Reading the interface between a minibinder and a DUF1877 domain-containing protein

The target is a DUF1877 domain-containing protein from Streptomyces, and the binder is a 77-residue minibinder.

Target sequence: MDMTLRRISAADADKGFRYVVSGFSGERSGVESECFLGREWEVLEQILLAQGPEEISELPITMGDLLGDDDLGTACFYLPPDEVAVAARFLVSVDTARSVAEHADEIARTFRHGDIPAGYLEILGRYLEKVRDLYAAAAQAGEGVAKLVQG

Starting binder sequence: EEFRDIQRELVRRFFRFFRDLFRGRRRDPTREEVDDYLRREIRELRESSGDMSEEQAEALFLRFRSLFYKLIFRNQQ

A model of the two together, with the target as the first chain:
Amino acid sequence: MDMTLRRISAADADKGFRYVVSGFSGERSGVESECFLGREWEVLEQILLAQGPEEISELPITMGDLLGDDDLGTACFYLPPDEVAVAARFLVSVDTARSVAEHADEIARTFRHGDIPAGYLEILGRYLEKVRDLYAAAAQAGEGVAKLVQG
Amino acid sequence: EEFRDIQRELVRRFFRFFRDLFRGRRRDPTREEVDDYLRREIRELRESSGDMSEEQAEALFLRFRSLFYKLIFRNQQ
């Protein structure tokens, strides 16, 4: 199950699931308005949960209102602007490299023989930085964050 | 609104289910296991809120069951 985040105004989110989903680029390139997390959303969530109270640390990745879903295995969730502002402040408080390093033993358990691929922890740190940057931009613009999930 | 808060809690429980599923589990759940999970979570939310009707509970169950099935069981029929 892959996840992509996209900043979007509350007005555009009110146009509904089909409109919101059509706005996703489908590219993995890091444009400022989108953040592709792929399957790493799971481990990134676990890292963030260790960094603050659950009600706040769940906001960046897995919290939101269900906008809709389709028969193609797509679902979309939306975090409104006031909660995006809270998430953005939380993400500024997170030391991305340290939080990943503190989670390394649990990350190792997801790999055969506990062998974390070379560079993987650095990749996770860069994912967290991109999430932070997305939320900072959304908060500054008074926008929410749409969360596209694809099975 | 209060019903929105219930839906938000179901979203939170939905993502928790997937996190637990992906953390080193060897086997996908059966449809019966998904149904039992949703029935239990919705029942607990109905008891704690006090305002959710049986019709609202059934609508939430059907909506989230459809979502779980599409994301877990890959609808390729």
């Amino acid at each position: 199950m892959d996840m992509t985040l996209r900043r979007i105004s509350a007005a555009d989110a009110d146009k509904g699931f089909r409109y919101v989903v059509s706005g996703f680029s489908g590219e993995r390139s890091g444009v400022e308005s989108e953040c592709f997390l792929g399957r790493e959303w799971e481990v990134l969530e676990q890292i963030l949960l260790a960094q603050g109270p659950e009600e706040i640390s769940e906001l960046p990745i897995t919290m939101g209102d269900l906008l809709g879903d389709d028969d193609l295995g797509t679902a979309c969730f939306y975090l409104p602007p006031d909660e995006v502002a809270v998430a953005a402040r939380f993400l500024v408080s997170v030391d991305t490299a340290r939080s990943v390093a503190e989670h390394a033993d649990e990350i190792a358990r997801t790999f055969r023989h506990g062998d974390i691929p070379a560079g993987y922890l650095e990749i996770l740190g860069r994912y967290l930085e991109k999430v932070r940057d997305l939320y900072a931009a959304a908060a500054q613009a008074g926008e929410g964050v749409a969360k596209l999930v694809q099975g | 609104e209060e019903f929105r808060d219930i839906q938000r809690e179901l979203v939170r429980r939905f993502f928790r289910f997937f996190r637990d599923l992906f953390r080193g589990r060897r086997r996908d759940p059966t449809r019966e296991e998904v149904d039992d999970y949703l029935r239990r979570e919705i029942r607990e939310l109905r008891e704690s809120s006090g305002d959710m009707s049986e019709e609202q509970a059934e609508a939430l169950f059907l909506r989230f069951r459809s979502l779980f099935y599409k994301l877990i069981f890959r609808n390729q029929q």

Everything said here about structure and binding is computed: a structure prediction model's interface score, not a laboratory assay, decides how each variant is labelled.

Trial 1 makes the replacement R23N, near the end of the binder's helix 1. Set against the running best, here the starting design, the variant is predicted to outperform it, and it is carried forward. The original R23 hydrogen-bonds to the target's Q46, rests against it, and forms a salt bridge with the target's E106. N23 only grazes E42 and Q46. On contacts alone this looks like a loss, so they don't explain the gain; they suggest only that the arginine's reach is not needed here.

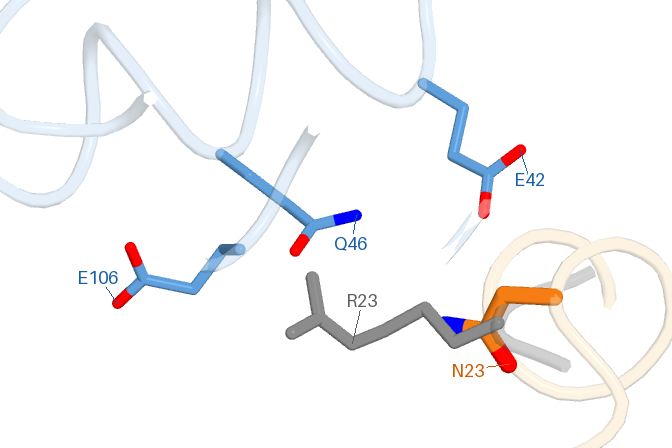
R23N, with the old side chain in gray, the new one in orange and the target's E42, Q46 and E106 in blue. The close-ups each come from a single predicted structure, whose polar contacts are dashed; the text follows the consensus of the predictions, so the two can differ.

Trial 2 combines F15V and F22Y, both on helix 1. The variant is built from the running best and is predicted to be a far weaker binder, so the running best stays. F15 sits among the target's M1, M3, W41, T62, F77 and V149; V15 keeps only T62. F22 touches M1, R39 and W41, while Y22 touches only E42. Valine is probably too small to fill the space F15 occupies, but the pair doesn't show how much each replacement costs.

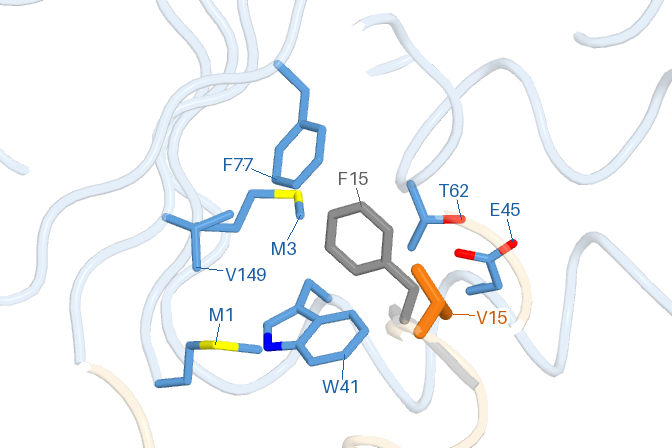
F15V beside the target's M1, M3, W41, E45, T62, F77 and V149.

Trial 3 pairs V11L on helix 1 with L71D on helix 3. For this variant, binding probably deteriorates, and by a large margin; it is set aside. In the running best, V11 lies against the target's F77, and L71 against M1 and G73. The model can't place the variant reliably, so there are no new contacts to read. A charged aspartate is a plausible misfit beside M1, but the blame can't be divided.

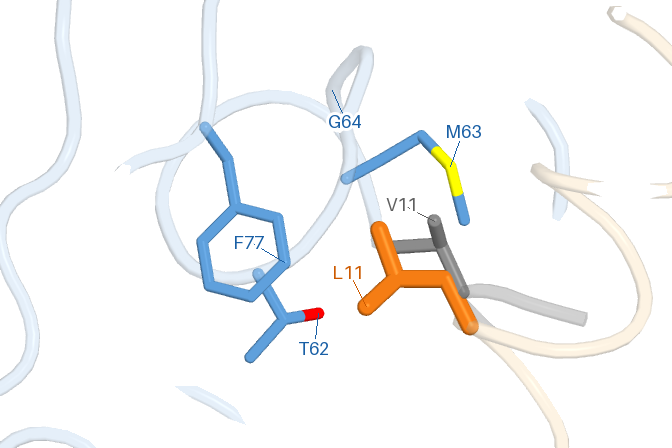
V11L near the target's T62, M63, G64 and F77.

Trial 4 pairs R8Y and R19Q, again on helix 1. Predicted binding after these replacements is far worse than that of the running best, which is kept. R8 forms salt bridges with the target's D65 and E83 and rests on M63 and G64; R19 rests on Q46. Both replacements remove a positive charge facing an acidic surface, a likely handicap. Once more the variant has no trustworthy placement, and the two effects are tangled together.

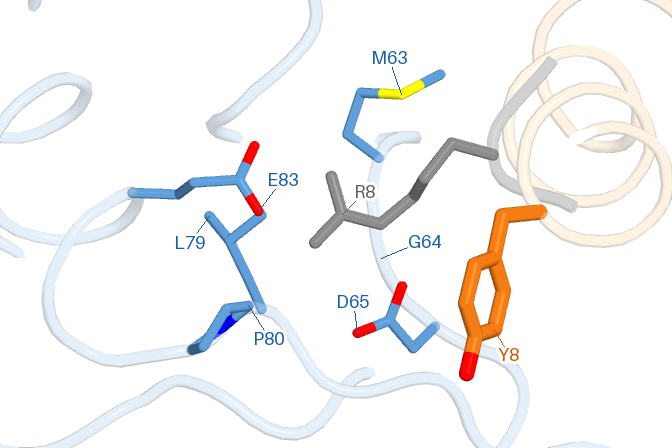
R8Y near the target's M63, G64, D65, L79, P80 and E83.

Trial 5 returns to position 15 with F15N. The variant is expected to bind more weakly than the running best and is dropped. N15 hydrogen-bonds to T62, both to its side chain and to its backbone, but gives up M1, M3, W41, F77 and V149. R19 picks up salt bridges with the target's E45 and E54, without rescuing the prediction. A small polar side chain probably can't replace the greasy contact that phenylalanine makes.

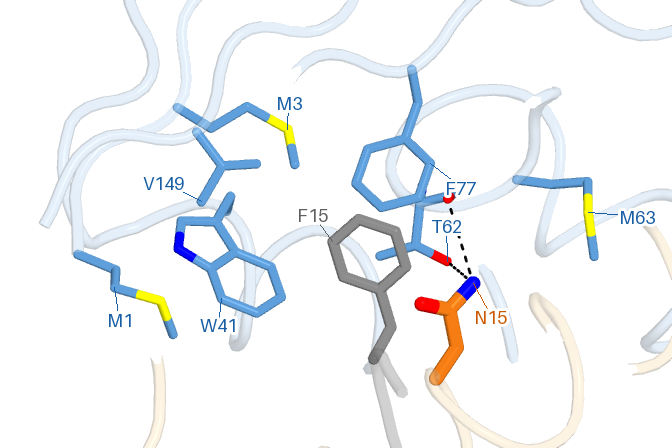
F15N among the target's M1, M3, W41, T62, M63, F77 and V149.

Trial 6 tests R8Y alone. With it in place, modelled binding is far weaker than for the running best, which stands. This separates part of trial 4: losing R8 to tyrosine is enough for a large predicted drop, whatever R19Q adds. Tyrosine has no positive charge to offer D65 and E83, which probably matters, though the model again finds no dependable placement to inspect.

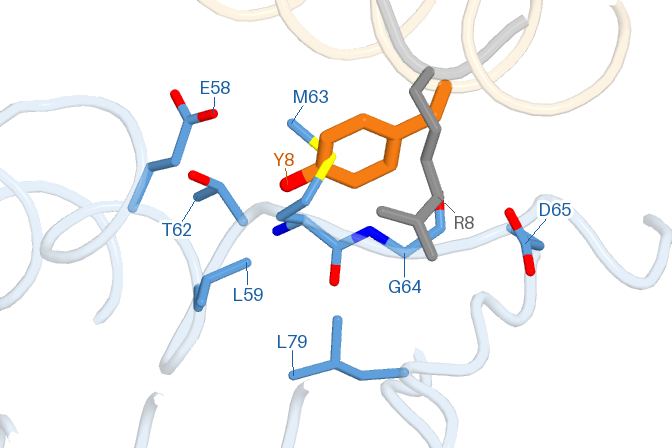
R8Y laid onto the earlier design's pose, near the target's E58, L59, T62, M63, G64, D65 and L79.

Trial 7 combines F22H on helix 1 with L67F on helix 3. Against the running best, the variant is predicted to underperform, and it goes no further. H22 hydrogen-bonds to the target's E42 but leaves M1, R39 and W41. F67 moves from D69 to A75, and F14 loses its contact with F77. Histidine's polarity may suit the hydrophobic M1 and W41 poorly, but the result belongs to the pair.

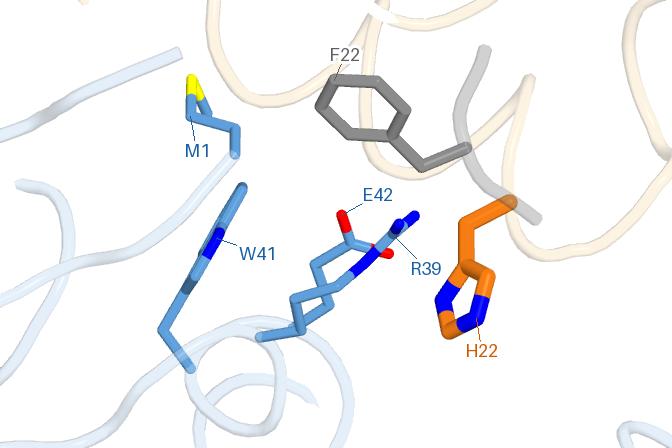
F22H near the target's M1, R39, W41 and E42.

Trial 8 is R19K. The variant, built from the running best, is the weaker binder by prediction, and is not kept. K19 retains the positive charge but rests on the target's E42 instead of Q46, while the binder's F22 loses W41. Arginine's larger, flatter head group may be the better fit, but the changes in contact are small and explain the result only partly.

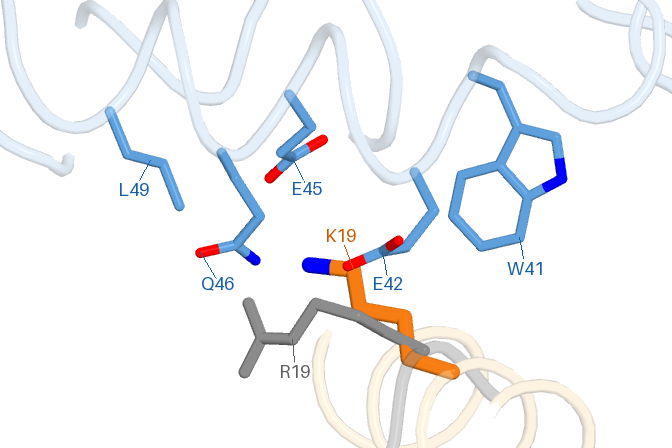
R19K near the target's W41, E42, E45, Q46 and L49.

Trial 9 is R8K. Binding to the target probably deteriorates badly, and the running best remains. Although lysine is also positively charged, K8 holds no lasting contact with the target: the salt bridges to D65 and E83 are gone, as is the contact with M63 and G64. R4 loses its own salt bridge with E83, and F22 leaves M1 and W41. New salt bridges from R16, R19 and R63 don't make up for this. Charge alone, it seems, is not enough at position 8.

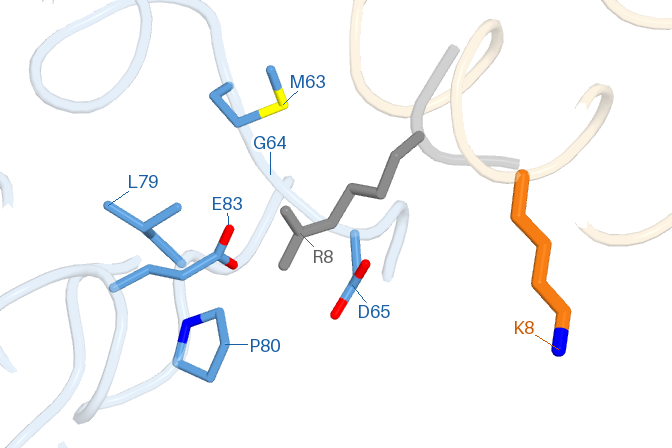
R8K near the target's M63, G64, D65, L79, P80 and E83.

Trial 10 pairs R8N with F22V. Predicted binding is worse than that of the running best, so the pair is discarded. N8 hydrogen-bonds to D65 and to the backbone of L66, but can't form salt bridges, and R4 loses its salt bridges with D65 and E83. V22 touches E42 rather than M1, R39 and W41. The loss of charge pairing probably hurts, though F22V may share the cost.

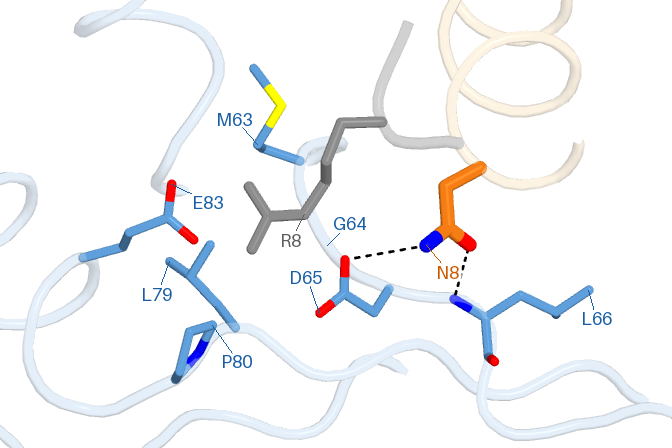
R8N near the target's M63, G64, D65, L66, L79, P80 and E83.

Trial 11 is L67V, on helix 3. The variant and the running best are predicted to bind about the same, and the running best is left unchanged. V67 still rests on the target's D69 and adds L66. Nearby, S66 gains a hydrogen bond to D69 and L71 reaches Q150. Both side chains are hydrophobic, which may be why the swap is tolerated.

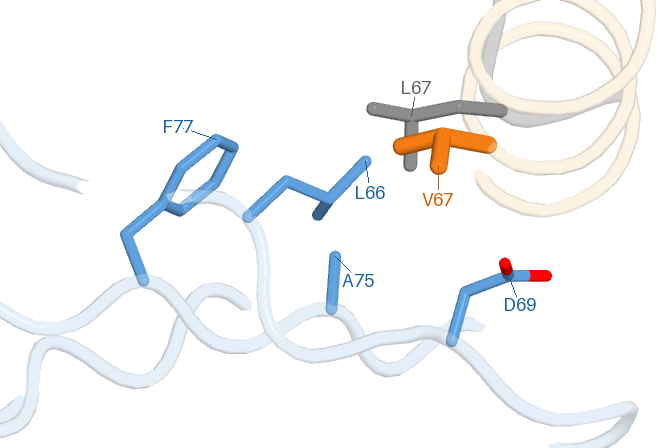
L67V near the target's L66, D69, A75 and F77.

Trial 12 tries F15M. With it in place, binding is predicted to be far weaker than for the running best, which is retained. M15 keeps W41, T62 and F77 but loses M1, M3 and V149. Methionine is hydrophobic but not aromatic, so grease alone doesn't seem to satisfy this site. Contacts don't explain why this variant fares worse than F15N, which keeps fewer of them.

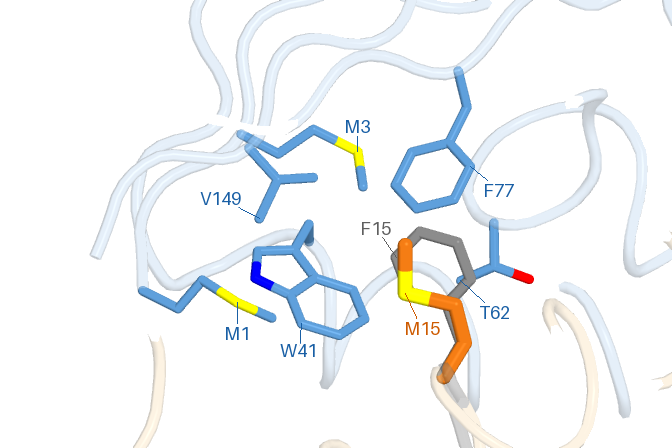
F15M among the target's M1, M3, W41, T62, F77 and V149.

Trial 13 joins F64Y to L67V, both on helix 3. Against the running best, this variant is predicted to outperform it, and it becomes the new running best. Y64 rests on the target's L66 just as F64 did, and V67 touches L66 and D69. The S66 hydrogen bond to D69 appears again, as it did with L67V alone. Since L67V alone was about even, F64Y probably helps, by itself or in combination, but the contacts don't show how.

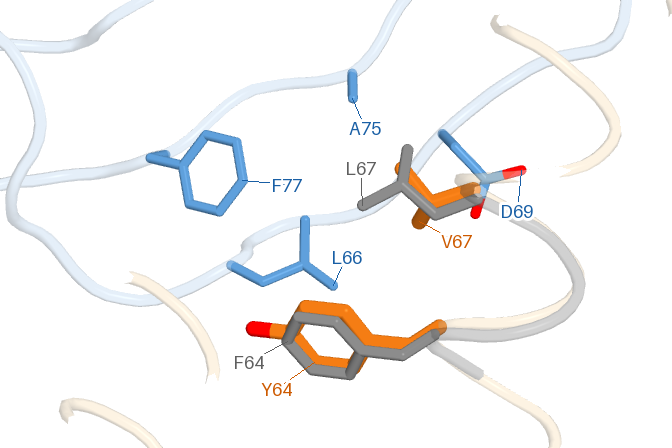
L67V and F64Y near the target's L66, D69, A75 and F77.

Trial 14 pairs F14W on helix 1 with R63G on helix 3. The variant is predicted to be a much weaker binder than the running best, and is rejected. W14 keeps F77 and adds M1 and V149, while the neighboring F15 loses M1. R63's side chain had hydrogen-bonded to the backbone of the target's L66 and L67; G63, with no side chain, merely brushes D69. That loss is a likely contributor, but the pair leaves F14W's share unknown.

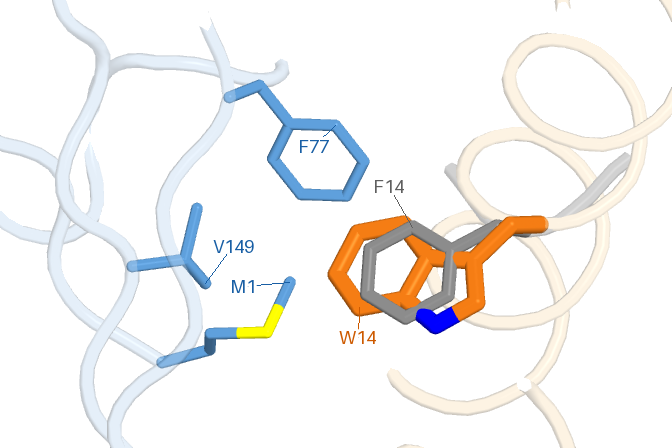
F14W near the target's M1, F77 and V149.

Trial 15 is R63H. Binding probably deteriorates, and the variant is not carried forward. H63 makes only slight contact with L66 and D69, and the hydrogen bonds to the backbone of L66 and L67 vanish. R4 also loses its salt bridge with E83, and F14 its contact with F77. Histidine is shorter than arginine and probably can't do the same job.

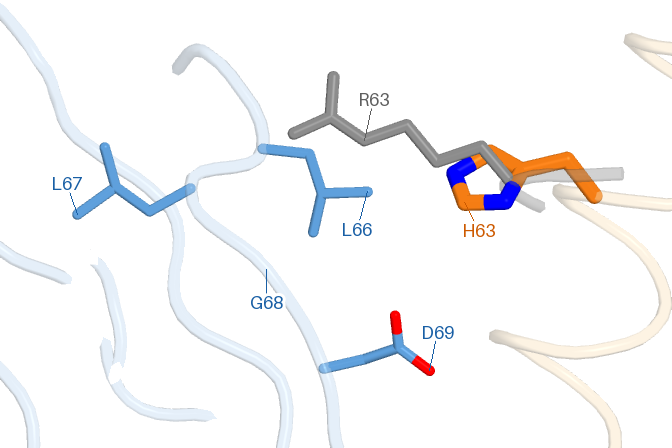
R63H near the target's L66, L67, G68 and D69.

Trial 16 is F22L. Predicted binding is better than that of the running best, and the variant takes its place. In the previous design F22 had only a faint contact with M1; L22 rests on the target's W41. A smaller, still hydrophobic side chain may settle better here.

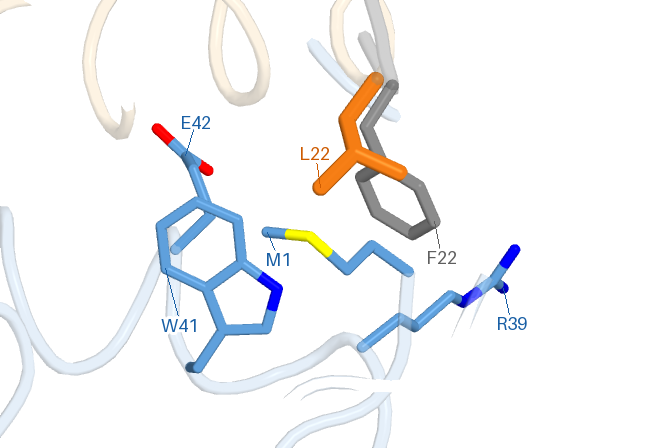
F22L near the target's M1, R39, W41 and E42.

Trial 17 is S66T, on helix 3. The variant is expected to bind more weakly than the running best, which stays. S66 hydrogen-bonds to the target's D69, whereas T66 scarcely meets it. Threonine also carries a hydroxyl, so its extra bulk may be what disfavors the bond.

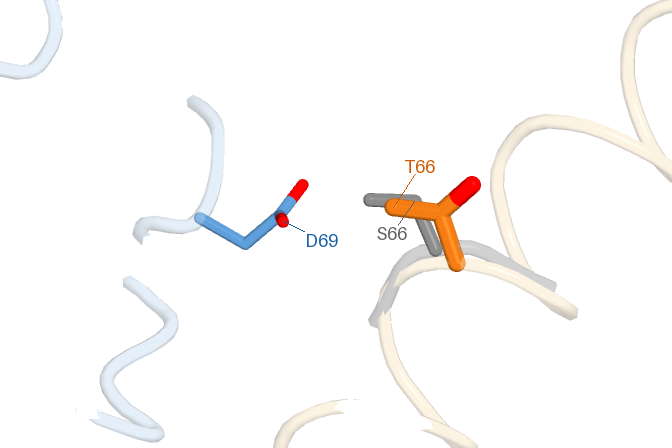
S66T near the target's D69.

Trial 18 is V34F, on helix 2. With it in place, binding is predicted to be far weaker than for the running best, and the variant is dropped. Neither V34 nor F34 holds a lasting contact with the target, so nothing at this position explains the result directly. Elsewhere, F14 loses F77, and F15 loses M1 and M3. The larger ring may disturb the binder itself, but that is only a guess.

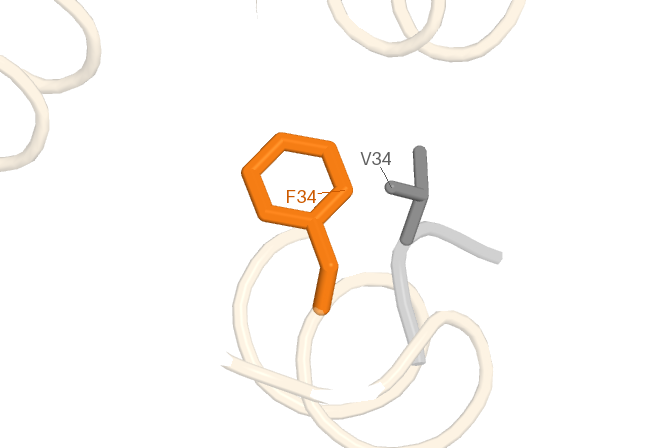
V34F, with no target residue close enough to be drawn.

The overall best is therefore the design from trial 16, which carries R23N, F64Y, L67V and F22L. It is predicted to bind far better than the starting design.

Final binder sequence: EEFRDIQRELVRRFFRFFRDLLNGRRRDPTREEVDDYLRREIRELRESSGDMSEEQAEALFLRYRSVFYKLIFRNQQ

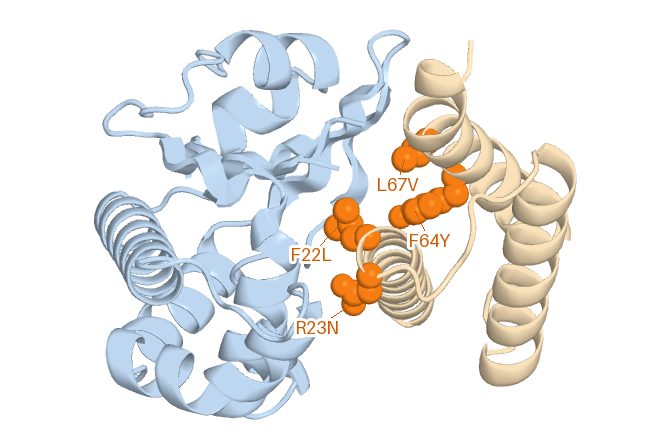
The whole final complex, with the target in pale blue, the binder in pale orange and the side chains that differ from the start as orange spheres.

What does this target want from a binder? The predictions favor a hydrophobic helix 1 face with phenylalanine at position 15, set among the target's M1, M3, W41, T62, F77 and V149; valine, asparagine and methionine all fare worse there, valine only as part of a pair. Beside it, position 8 favors arginine, facing D65 and E83. Tyrosine and lysine each cost a great deal alone, and asparagine did poorly in a pair. Position 19 favors arginine over lysine. Position 22 favors leucine over phenylalanine, while tyrosine, histidine and valine there were tried only in losing pairs.

On helix 3, position 63 favors arginine, which reaches the backbone of L66 and L67, and position 66 favors serine, which bonds to D69. Position 67 accepts leucine or valine, and tyrosine at 64 looks helpful alongside valine. Position 23 doesn't need arginine. R4 and K70, which form salt bridges with the target's acidic residues, were never varied, so their importance is only inferred. The predictions advise against trimming F15, swapping R8 even for another positive residue, and enlarging V34, though it lies away from the interface.